Researcher: The target is a nucleotidyl transferase domain-containing protein from unclassified Candidatus Omnitrophota.

Target sequence: MAKVGKRPFLDISIKYLSRFGFTRIILCTGYQAQDVQDHYRKEKSRIKFLFSRESKPLGTGGALNHARKFVKSSSFFVLNGDSFCPVDYARFFGFHLRNKALASLAVSRVKGAKDYGTILLDQQKRIKGFREKADAAAAYVNAGVYCFDRSVFSFMPKAKKFSLETDLFPTLVNKRFYGFKINKKFFDIGTPERYKKAKKKGWRKF

Starting binder: MIRAELLSKRDATDSNGNRILYARIRDEDGKIHIGSLILTDDNDSIQTFIDDETGEKVKVTFSGYELIIL

Structure prediction before any mutation:
């Protein structure tokens, strides 16, 4: 995507990810992705960059399903390129594997979650449900980082275009579906205003 | 710290209820070791690797992650 600020989000995320044991990163890209591809092809890194190119918008779920051919591991991570969340990926992976999870979502506790859907967890951190537009109470919200077992693809809708958040996750509630609670400050950097705010709050300390 | 890459052929449970996975490590000399990775709940980021050949225990962290960025 050639959106203003898109490249800094990706660079920030890639720099953070380099601290962990990632070996393959698949970038889901639109038709205007050549500068992104050229940039990361030049990277001298242990990380192999792969590109799943979409000719039209597929939604989060459609994009993931379109990229499924690149997935080789039994468990893998997914993140939204429009936000930054400093997840401890080693802890998250251990949590996901130990619970034999089908899917695990990183979740963050925020006050004033009225602009977000909220996530209901039990004491074993199983996801029990989702609520639309919570009142002003503090609640757990989706932090935009997921860990999946490869078998998750068999649970996906047949449609080419769909949303993980609205079309898949609610159907997983009675499965092995977990919330991984994060304690780090969540940064939403999907707009220029929010990006400037995140820079001022010291997200570069990562 | 030595990094462990998961292999797909072992998924068991020990007598304490801990999940056991199959993994590969590379030591400081570059030698490959195959063995069991014991997943306990006391530290999700650092796990115990047990070499299949020697029985030696090594503390490891995960490697070989794949990531899709949407």
């Amino acid at each position: 995507m050639a959106k203003v600020g898109k490249r800094p989000f990706l660079d920030i995320s890639i720099k953070y990810l380099s601290r962990f044991g990632f070996t393959r990163i698949i970038l889901c890209t639109g038709y205007q992705a050549q500068d992104v591809q050229d940039h990361y092809r030049k990277e001298k890194s242990r990380i192999k960059f792969l590109f799943s190119r979409e000719s039209k918008p597929l939604g989060t779920g459609g994009a993931l399903n379109h990229a499924r051919k690149f997935v080789k591991s039994s468990s893998f991570f997914v993140l939204n390129g429009d936000s930054f969340c400093p997840v401890d990926y080693a802890r998250f992976f251990g949590f996901h594997l130990r619970n034999k999870a089908l899917a695990s979502l990183a979740v963050s506790r925020v006050k004033g979650a009225k602009d977000y859907g909220t996530i209901l967890l039990d004491q074993q951190k199983r996801i029990k449900g989702f609520r639309e537009k919570a009142d002003a109470a503090a609640a757990y919200v989706n932090a935009g980082v997921y860990c999946f077992d490869r078998s998750v693809f068999s649970f996906m809708p047949k449609a080419k275009k769909f949303s993980l958040e609205t079309d898949l996750f609610p159907t997983l509630v009675n499965k092995r579906f977990y919330g991984f609670k994060i304690n780090k400050k969540f940064f939403d950097i999907g707009t220029p205003e929010r990006y400037k705010k995140a820079k001022k709050k010291g997200w570069r300390k990562f | 710290m030595i990094r462990a890459e998961l292999l797909s052929k072992r998924d068991a449970t020990d007598s304490n209820g801990n999940r056991i996975l199959y993994a590969r490590i590379r030591d400081e000399d570059g030698k490959i070791h195959i063995g069991s990775l014991i997943l306990t709940d006391d530290n999700d980021s650092i796990q115990t690797f047990i070499d299949d050949e020697t029985g030696e225990k090594v503390k490891v962290t995960f490697s070989g992650y794949e990531l899709i960025i949407l």

Every structure and outcome here is predicted, and none is measured.

Does D11E+Y65F+L67F reduce binding to the target?

Modeller: No, predicted binding increases, and this mutant becomes the parent. Binder Glu11 gains a salt bridge to target Arg176. In a binder loop, Phe65 keeps the target's aromatic Phe20, Phe77, Tyr89 and Phe93 and adds Ala90, while Phe67, on the last strand, newly reaches Thr23 and Tyr89. Any of the three could contribute.

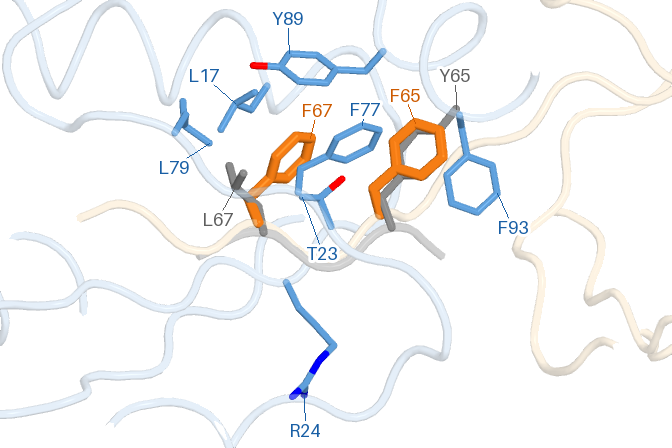
Y65F and L67F near target Phe77, Tyr89 and Phe93, with old side chains gray, new ones orange and target residues blue. Each close-up shows one of several predicted models, with close polar atoms joined by dashes; the text goes by what most predictions agree on, which may be fewer bonds.

Researcher: Does L6F+F65I+F67M lose or gain affinity?

Modeller: It loses a great deal of predicted affinity. Binder Ile65 holds only Phe77 and Phe93 of the target's aromatic cluster, Met67 gives up target Thr23 and Ile25 for other neighbours, and Phe6 loses target Leu97. Poorer filling of the cluster is one plausible cause.

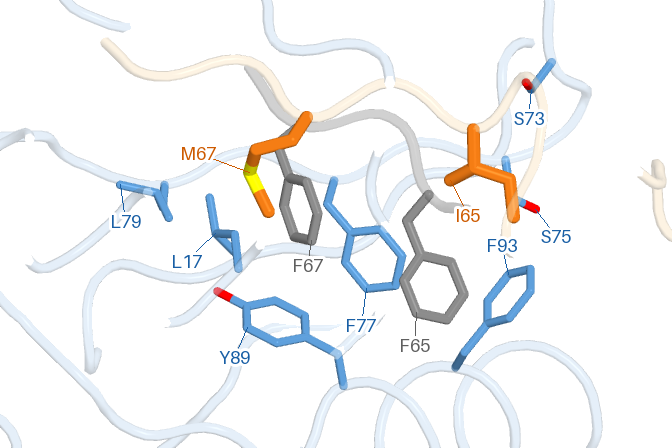
F67M and F65I near target Leu17, Phe77, Tyr89 and Phe93.

Researcher: Is S15K+I38D+Q47L an upgrade?

Modeller: Yes, a predicted upgrade, and all three mutations join the parent. Binder Leu47, on the fourth strand, rests against target Gly94, which glutamine only grazed. Binder loop positions 15 and 38 make no lasting target contact before or after. The nonpolar contact may help, but its effect is not isolated.

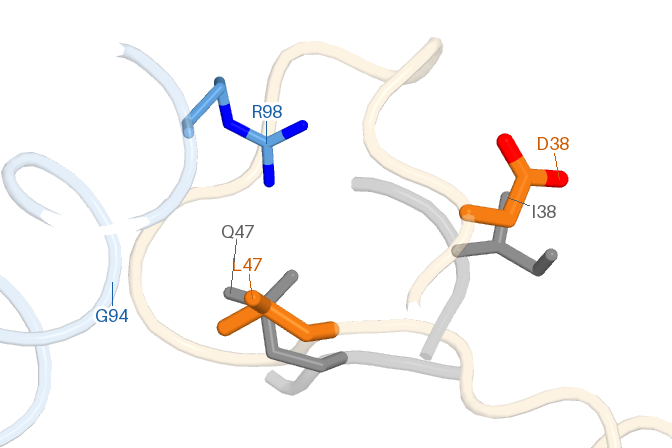
Q47L and I38D with target Gly94 and Arg98.

Researcher: Is L39A tolerated without loss of affinity?

Modeller: Yes, predicted affinity is about unchanged, and the parent stays. In this binder loop, alanine loses leucine's backbone hydrogen bond to target Arg98 but still touches that residue, so a large side chain seems unnecessary.

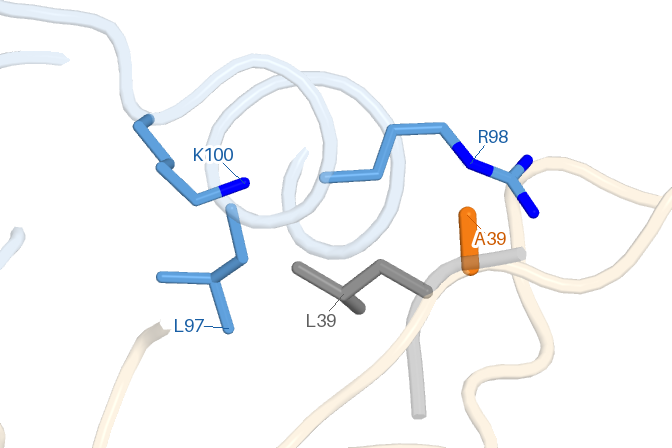
L39A beside target Leu97, Arg98 and Lys100.

Researcher: Were the binder to carry L39Y+D41S+E66P, how would it fare?

Modeller: Likely far worse than the parent. Binder Pro66 loses glutamate's salt bridge to target Arg24 and its hydrogen bonds to Lys72 and Ser73; proline also generally suits strands poorly. Binder Ser41 gives up a salt bridge to target Arg98, although Tyr39 still touches that arginine.

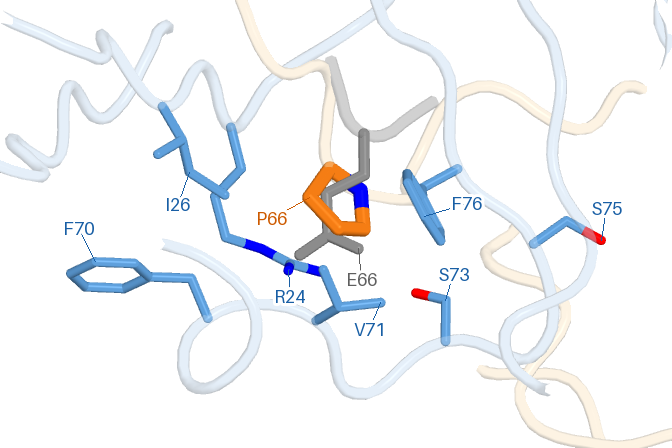
E66P near target Arg24, Ile26, Val71 and Ser73.

Researcher: Does L39A+D44E+F65P reduce binding?

Modeller: Yes, predicted binding falls sharply. L39A was harmless alone, which points to the other two. Binder Glu44 loses aspartate's salt bridge to target Arg98 and its packing along that helix. Binder Pro65 finds some new neighbours but loses target Phe20, Tyr89, Ala90 and the backbone hydrogen bond to Arg24.

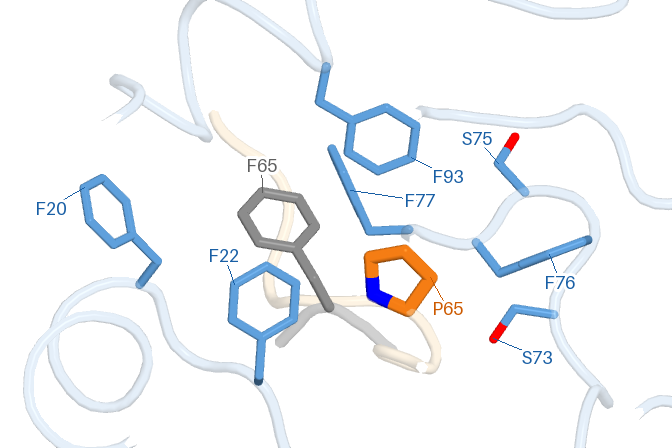
F65P among target Phe20, Phe22, Phe77 and Phe93.

Researcher: Does D41E+F65Y+F67L gain or lose affinity relative to the parent?

Modeller: It is predicted to lose heavily. Binder positions 65 and 67 return to their starting residues, and neither now touches target Tyr89. Binder Glu41 also lacks aspartate's salt bridge to target Arg98, so the blame may be shared.

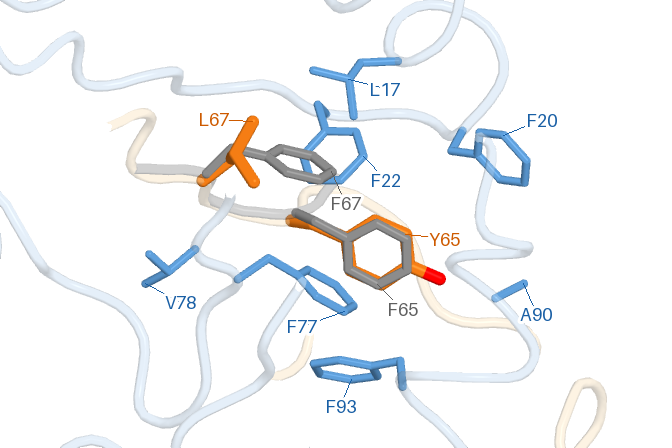
F67L and F65Y near target Leu17, Phe22, Phe77 and Phe93.

Researcher: Is D41M+F67I+L70A an upgrade?

Modeller: No, a predicted downgrade. At the binder's terminus, Ala70 loses leucine's contacts with target Thr60, Ala63, Leu64 and Val78, probably leaving that pocket underfilled. Binder Met41 cannot form the salt bridge to target Arg98, while Ile67 keeps most of phenylalanine's neighbours but loses target Thr23.

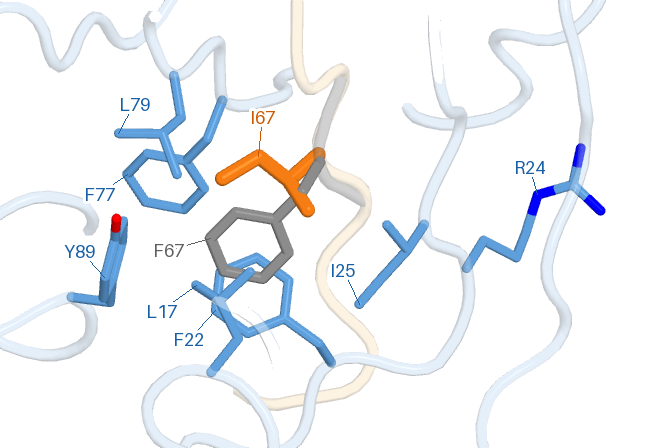
F67I among target Leu17, Ile25, Phe77 and Tyr89.

Researcher: Is D42R+L47F+F65Y tolerated without loss of affinity?

Modeller: No, computed affinity drops. Binder Tyr65 loses target Tyr89, Ala90 and the backbone bond to Arg24, perhaps because its hydroxyl fits this nonpolar site poorly. Binder Phe47 adds contacts with target Leu97 and Arg98, while position 42 goes from brushing Arg98 to no stable contact.

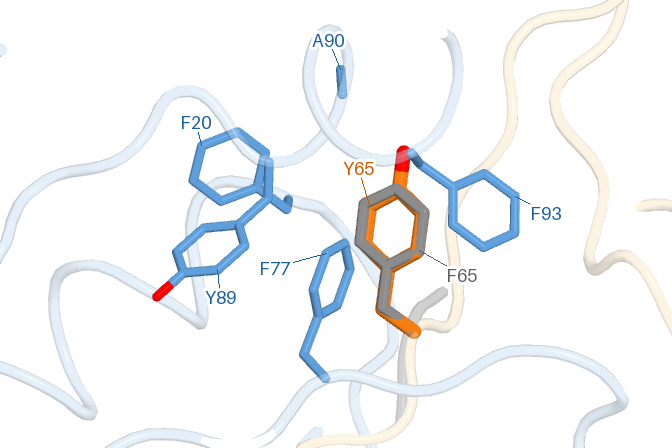
F65Y among target Phe20, Phe77, Tyr89, Ala90 and Phe93.

Researcher: How would the binder fare with E11Y+G64L+I68L?

Modeller: Likely worse than the parent. Binder Tyr11 trades the salt bridge to target Arg176 for a hydrogen bond to Leu97's backbone. Replacing binder Gly64 removes a backbone bond to target Phe20, and binder Leu68 keeps its strand pairing but loses target Val78. These costs cannot be separated.

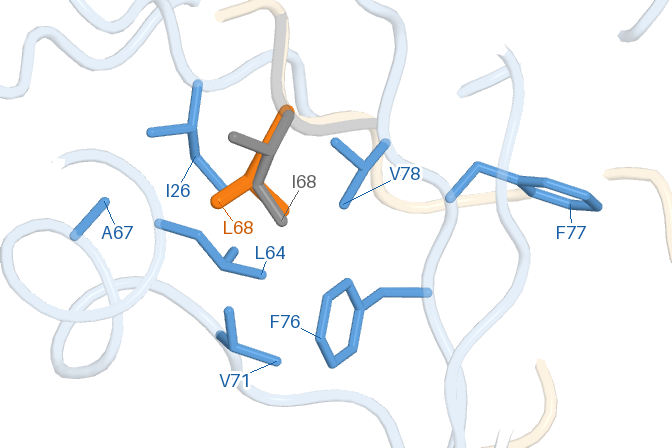
I68L near target Ile26, Leu64, Phe76 and Val78.

Researcher: Does L6A+D44A+E66R reduce binding?

Modeller: Yes, predicted binding drops steeply, and the mutant cannot be placed reliably, so its contacts are unknown. In the parent, Leu6 lies against target Phe93 and Leu97, while Asp44 and Glu66 pair with target Arg98 and Arg24. Removing both acids and trimming the leucine plausibly weakens several anchors at once.

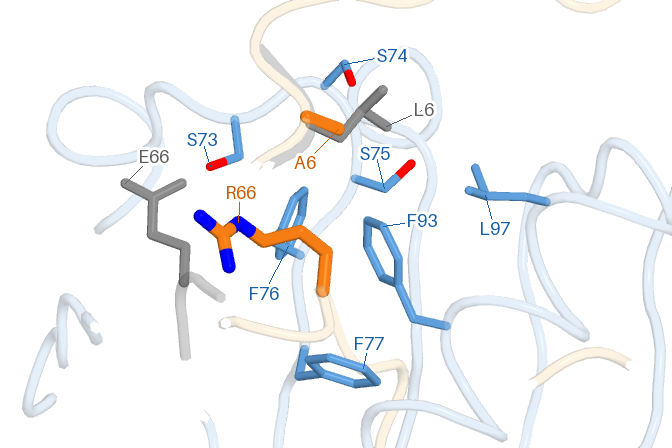
E66R and L6A laid onto the parent's pose, near target Ser73, Phe77, Phe93 and Leu97.

Researcher: Does F65L lose or gain affinity?

Modeller: The predicted loss is large. Binder Leu65 keeps target Phe77 and Phe93 but loses Phe20, Tyr89, Ala90 and the backbone bond to Arg24. This single mutation suggests that hydrophobicity is not enough, and that a phenyl ring spans the cluster better.

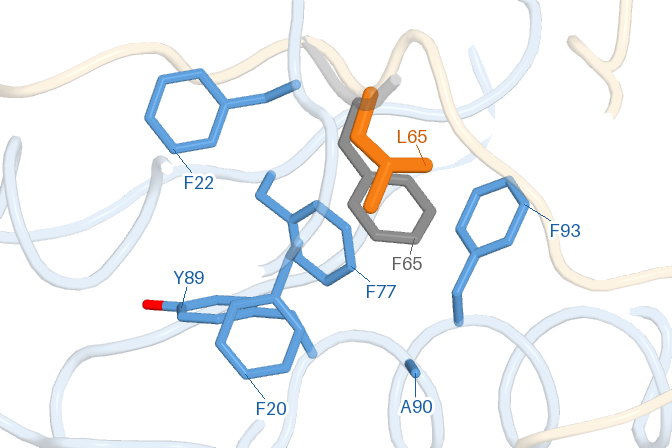
F65L among target Phe20, Phe77, Tyr89 and Phe93.

Researcher: Is D41M+D44L+L70E an upgrade?

Modeller: No, it is modelled as a downgrade. Both binder loop salt bridges to target Arg98 disappear. Binder Glu70 keeps its backbone bonds but loses target Ala63 and Leu64, and its charge probably sits badly in that largely nonpolar pocket.

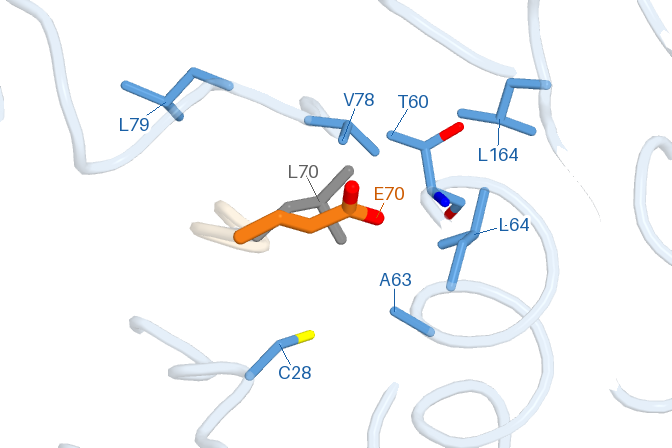
L70E near target Cys28, Thr60, Ala63, Leu64 and Val78.

Researcher: Is I46A tolerated without loss of affinity?

Modeller: Yes, predicted affinity even improves, and this becomes the parent. Neither isoleucine nor alanine at this binder loop position holds a contact with the target, so the contacts do not explain the gain.

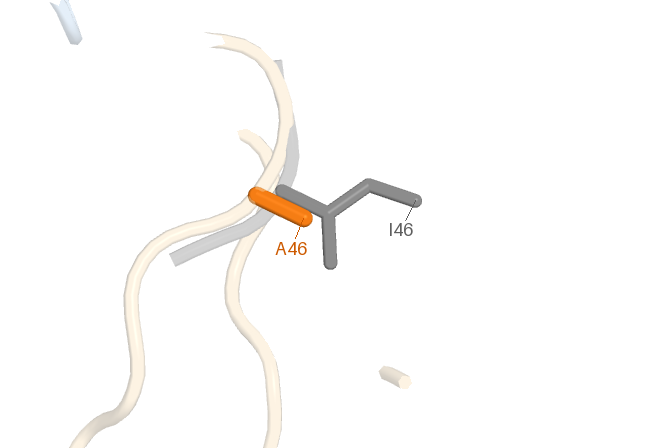
I46A, with no target residue close enough to draw.

Researcher: Were the binder to carry E66D, how would it fare?

Modeller: Likely far worse than the parent. Binder Asp66 keeps the salt bridge to target Arg24 and the hydrogen bonds to Lys72 and Ser73, but no longer packs against Arg24, Ile26 or Ser73. Glutamate's extra methylene appears to matter even when the charge is preserved.

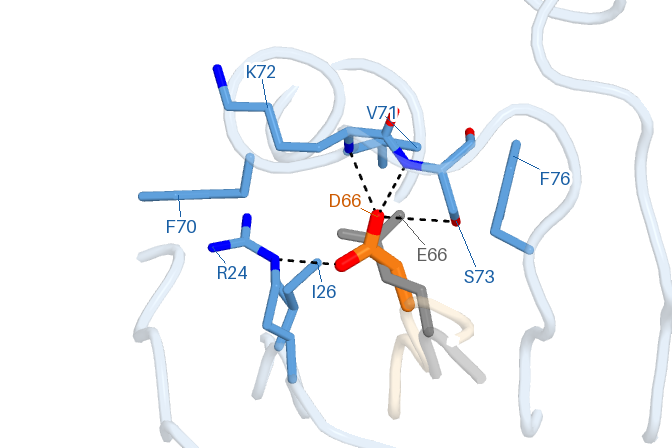
E66D near target Arg24, Ile26, Lys72 and Ser73.

Researcher: Does F67L reduce binding?

Modeller: Yes, predicted binding falls greatly. Binder Leu67 keeps its backbone pairing and gains target Phe22, but loses Thr23, Ile25 and Tyr89. The neighbouring binder loop also shifts its hydrogen bonds. The larger ring probably fills this site better and may help position that loop.

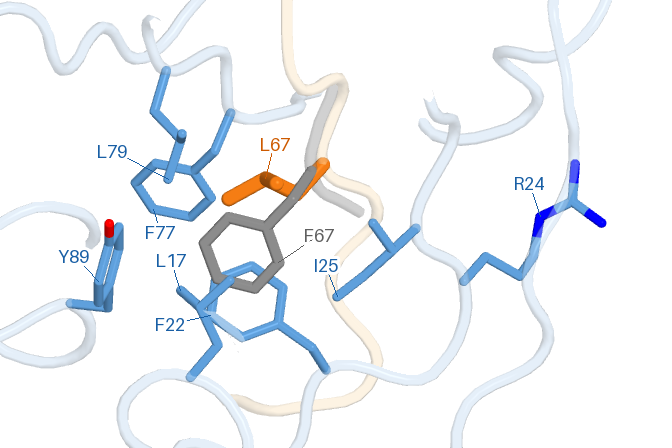
F67L among target Leu17, Phe22, Ile25 and Tyr89.

Researcher: Which design is best overall?

Modeller: The one carrying D11E+S15K+I38D+I46A+Q47L+Y65F+L67F, which is predicted to bind far better than the start, with a confidently modelled interface.

Final binder: MIRAELLSKREATDKNGNRILYARIRDEDGKIHIGSLDLTDDNDSALTFIDDETGEKVKVTFSGFEFIIL

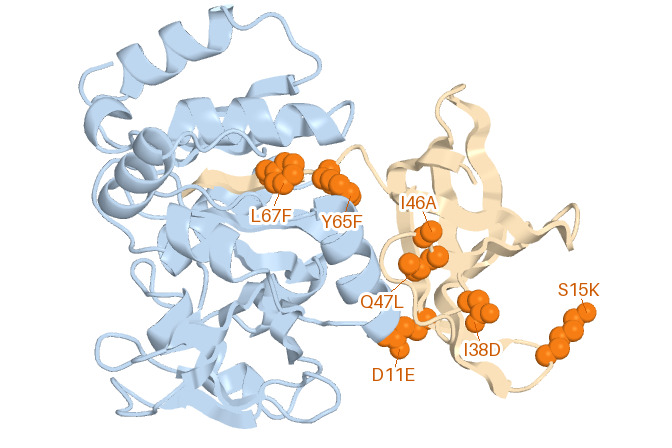
The final complex, with the target pale blue, the binder pale orange and side chains that differ from the start as orange spheres.

Researcher: What does this target want from a binder?

Modeller: The predictions favor a terminal strand that pairs with two target strands, along Arg24 to Cys28 and Phe77 to Leu79. Single mutations support three binder residues most clearly: Phe65 in the aromatic cluster, Glu66 reaching target Arg24 and Ser73, and Phe67 against target Leu17, Ile25 and Tyr89. Binder Ile68, Ile69 and Leu70 continue the nonpolar packing, though none is tested alone.

On less direct evidence, the predictions also favor acids at binder positions 11 and 44, facing target Arg176 and Arg98, and nonpolar side chains at 6, 47 and 62 against the target helix bearing Phe93 and Leu97. Alanine suffices at binder position 39 and is preferred to isoleucine at 46.

They disfavor aliphatic replacements for either ring at 65 and 67, and a shorter acid at 66. Judging from combined mutations, they also argue against tyrosine at 65, proline at 65 or 66, arginine at 66, and a small or charged residue at 70.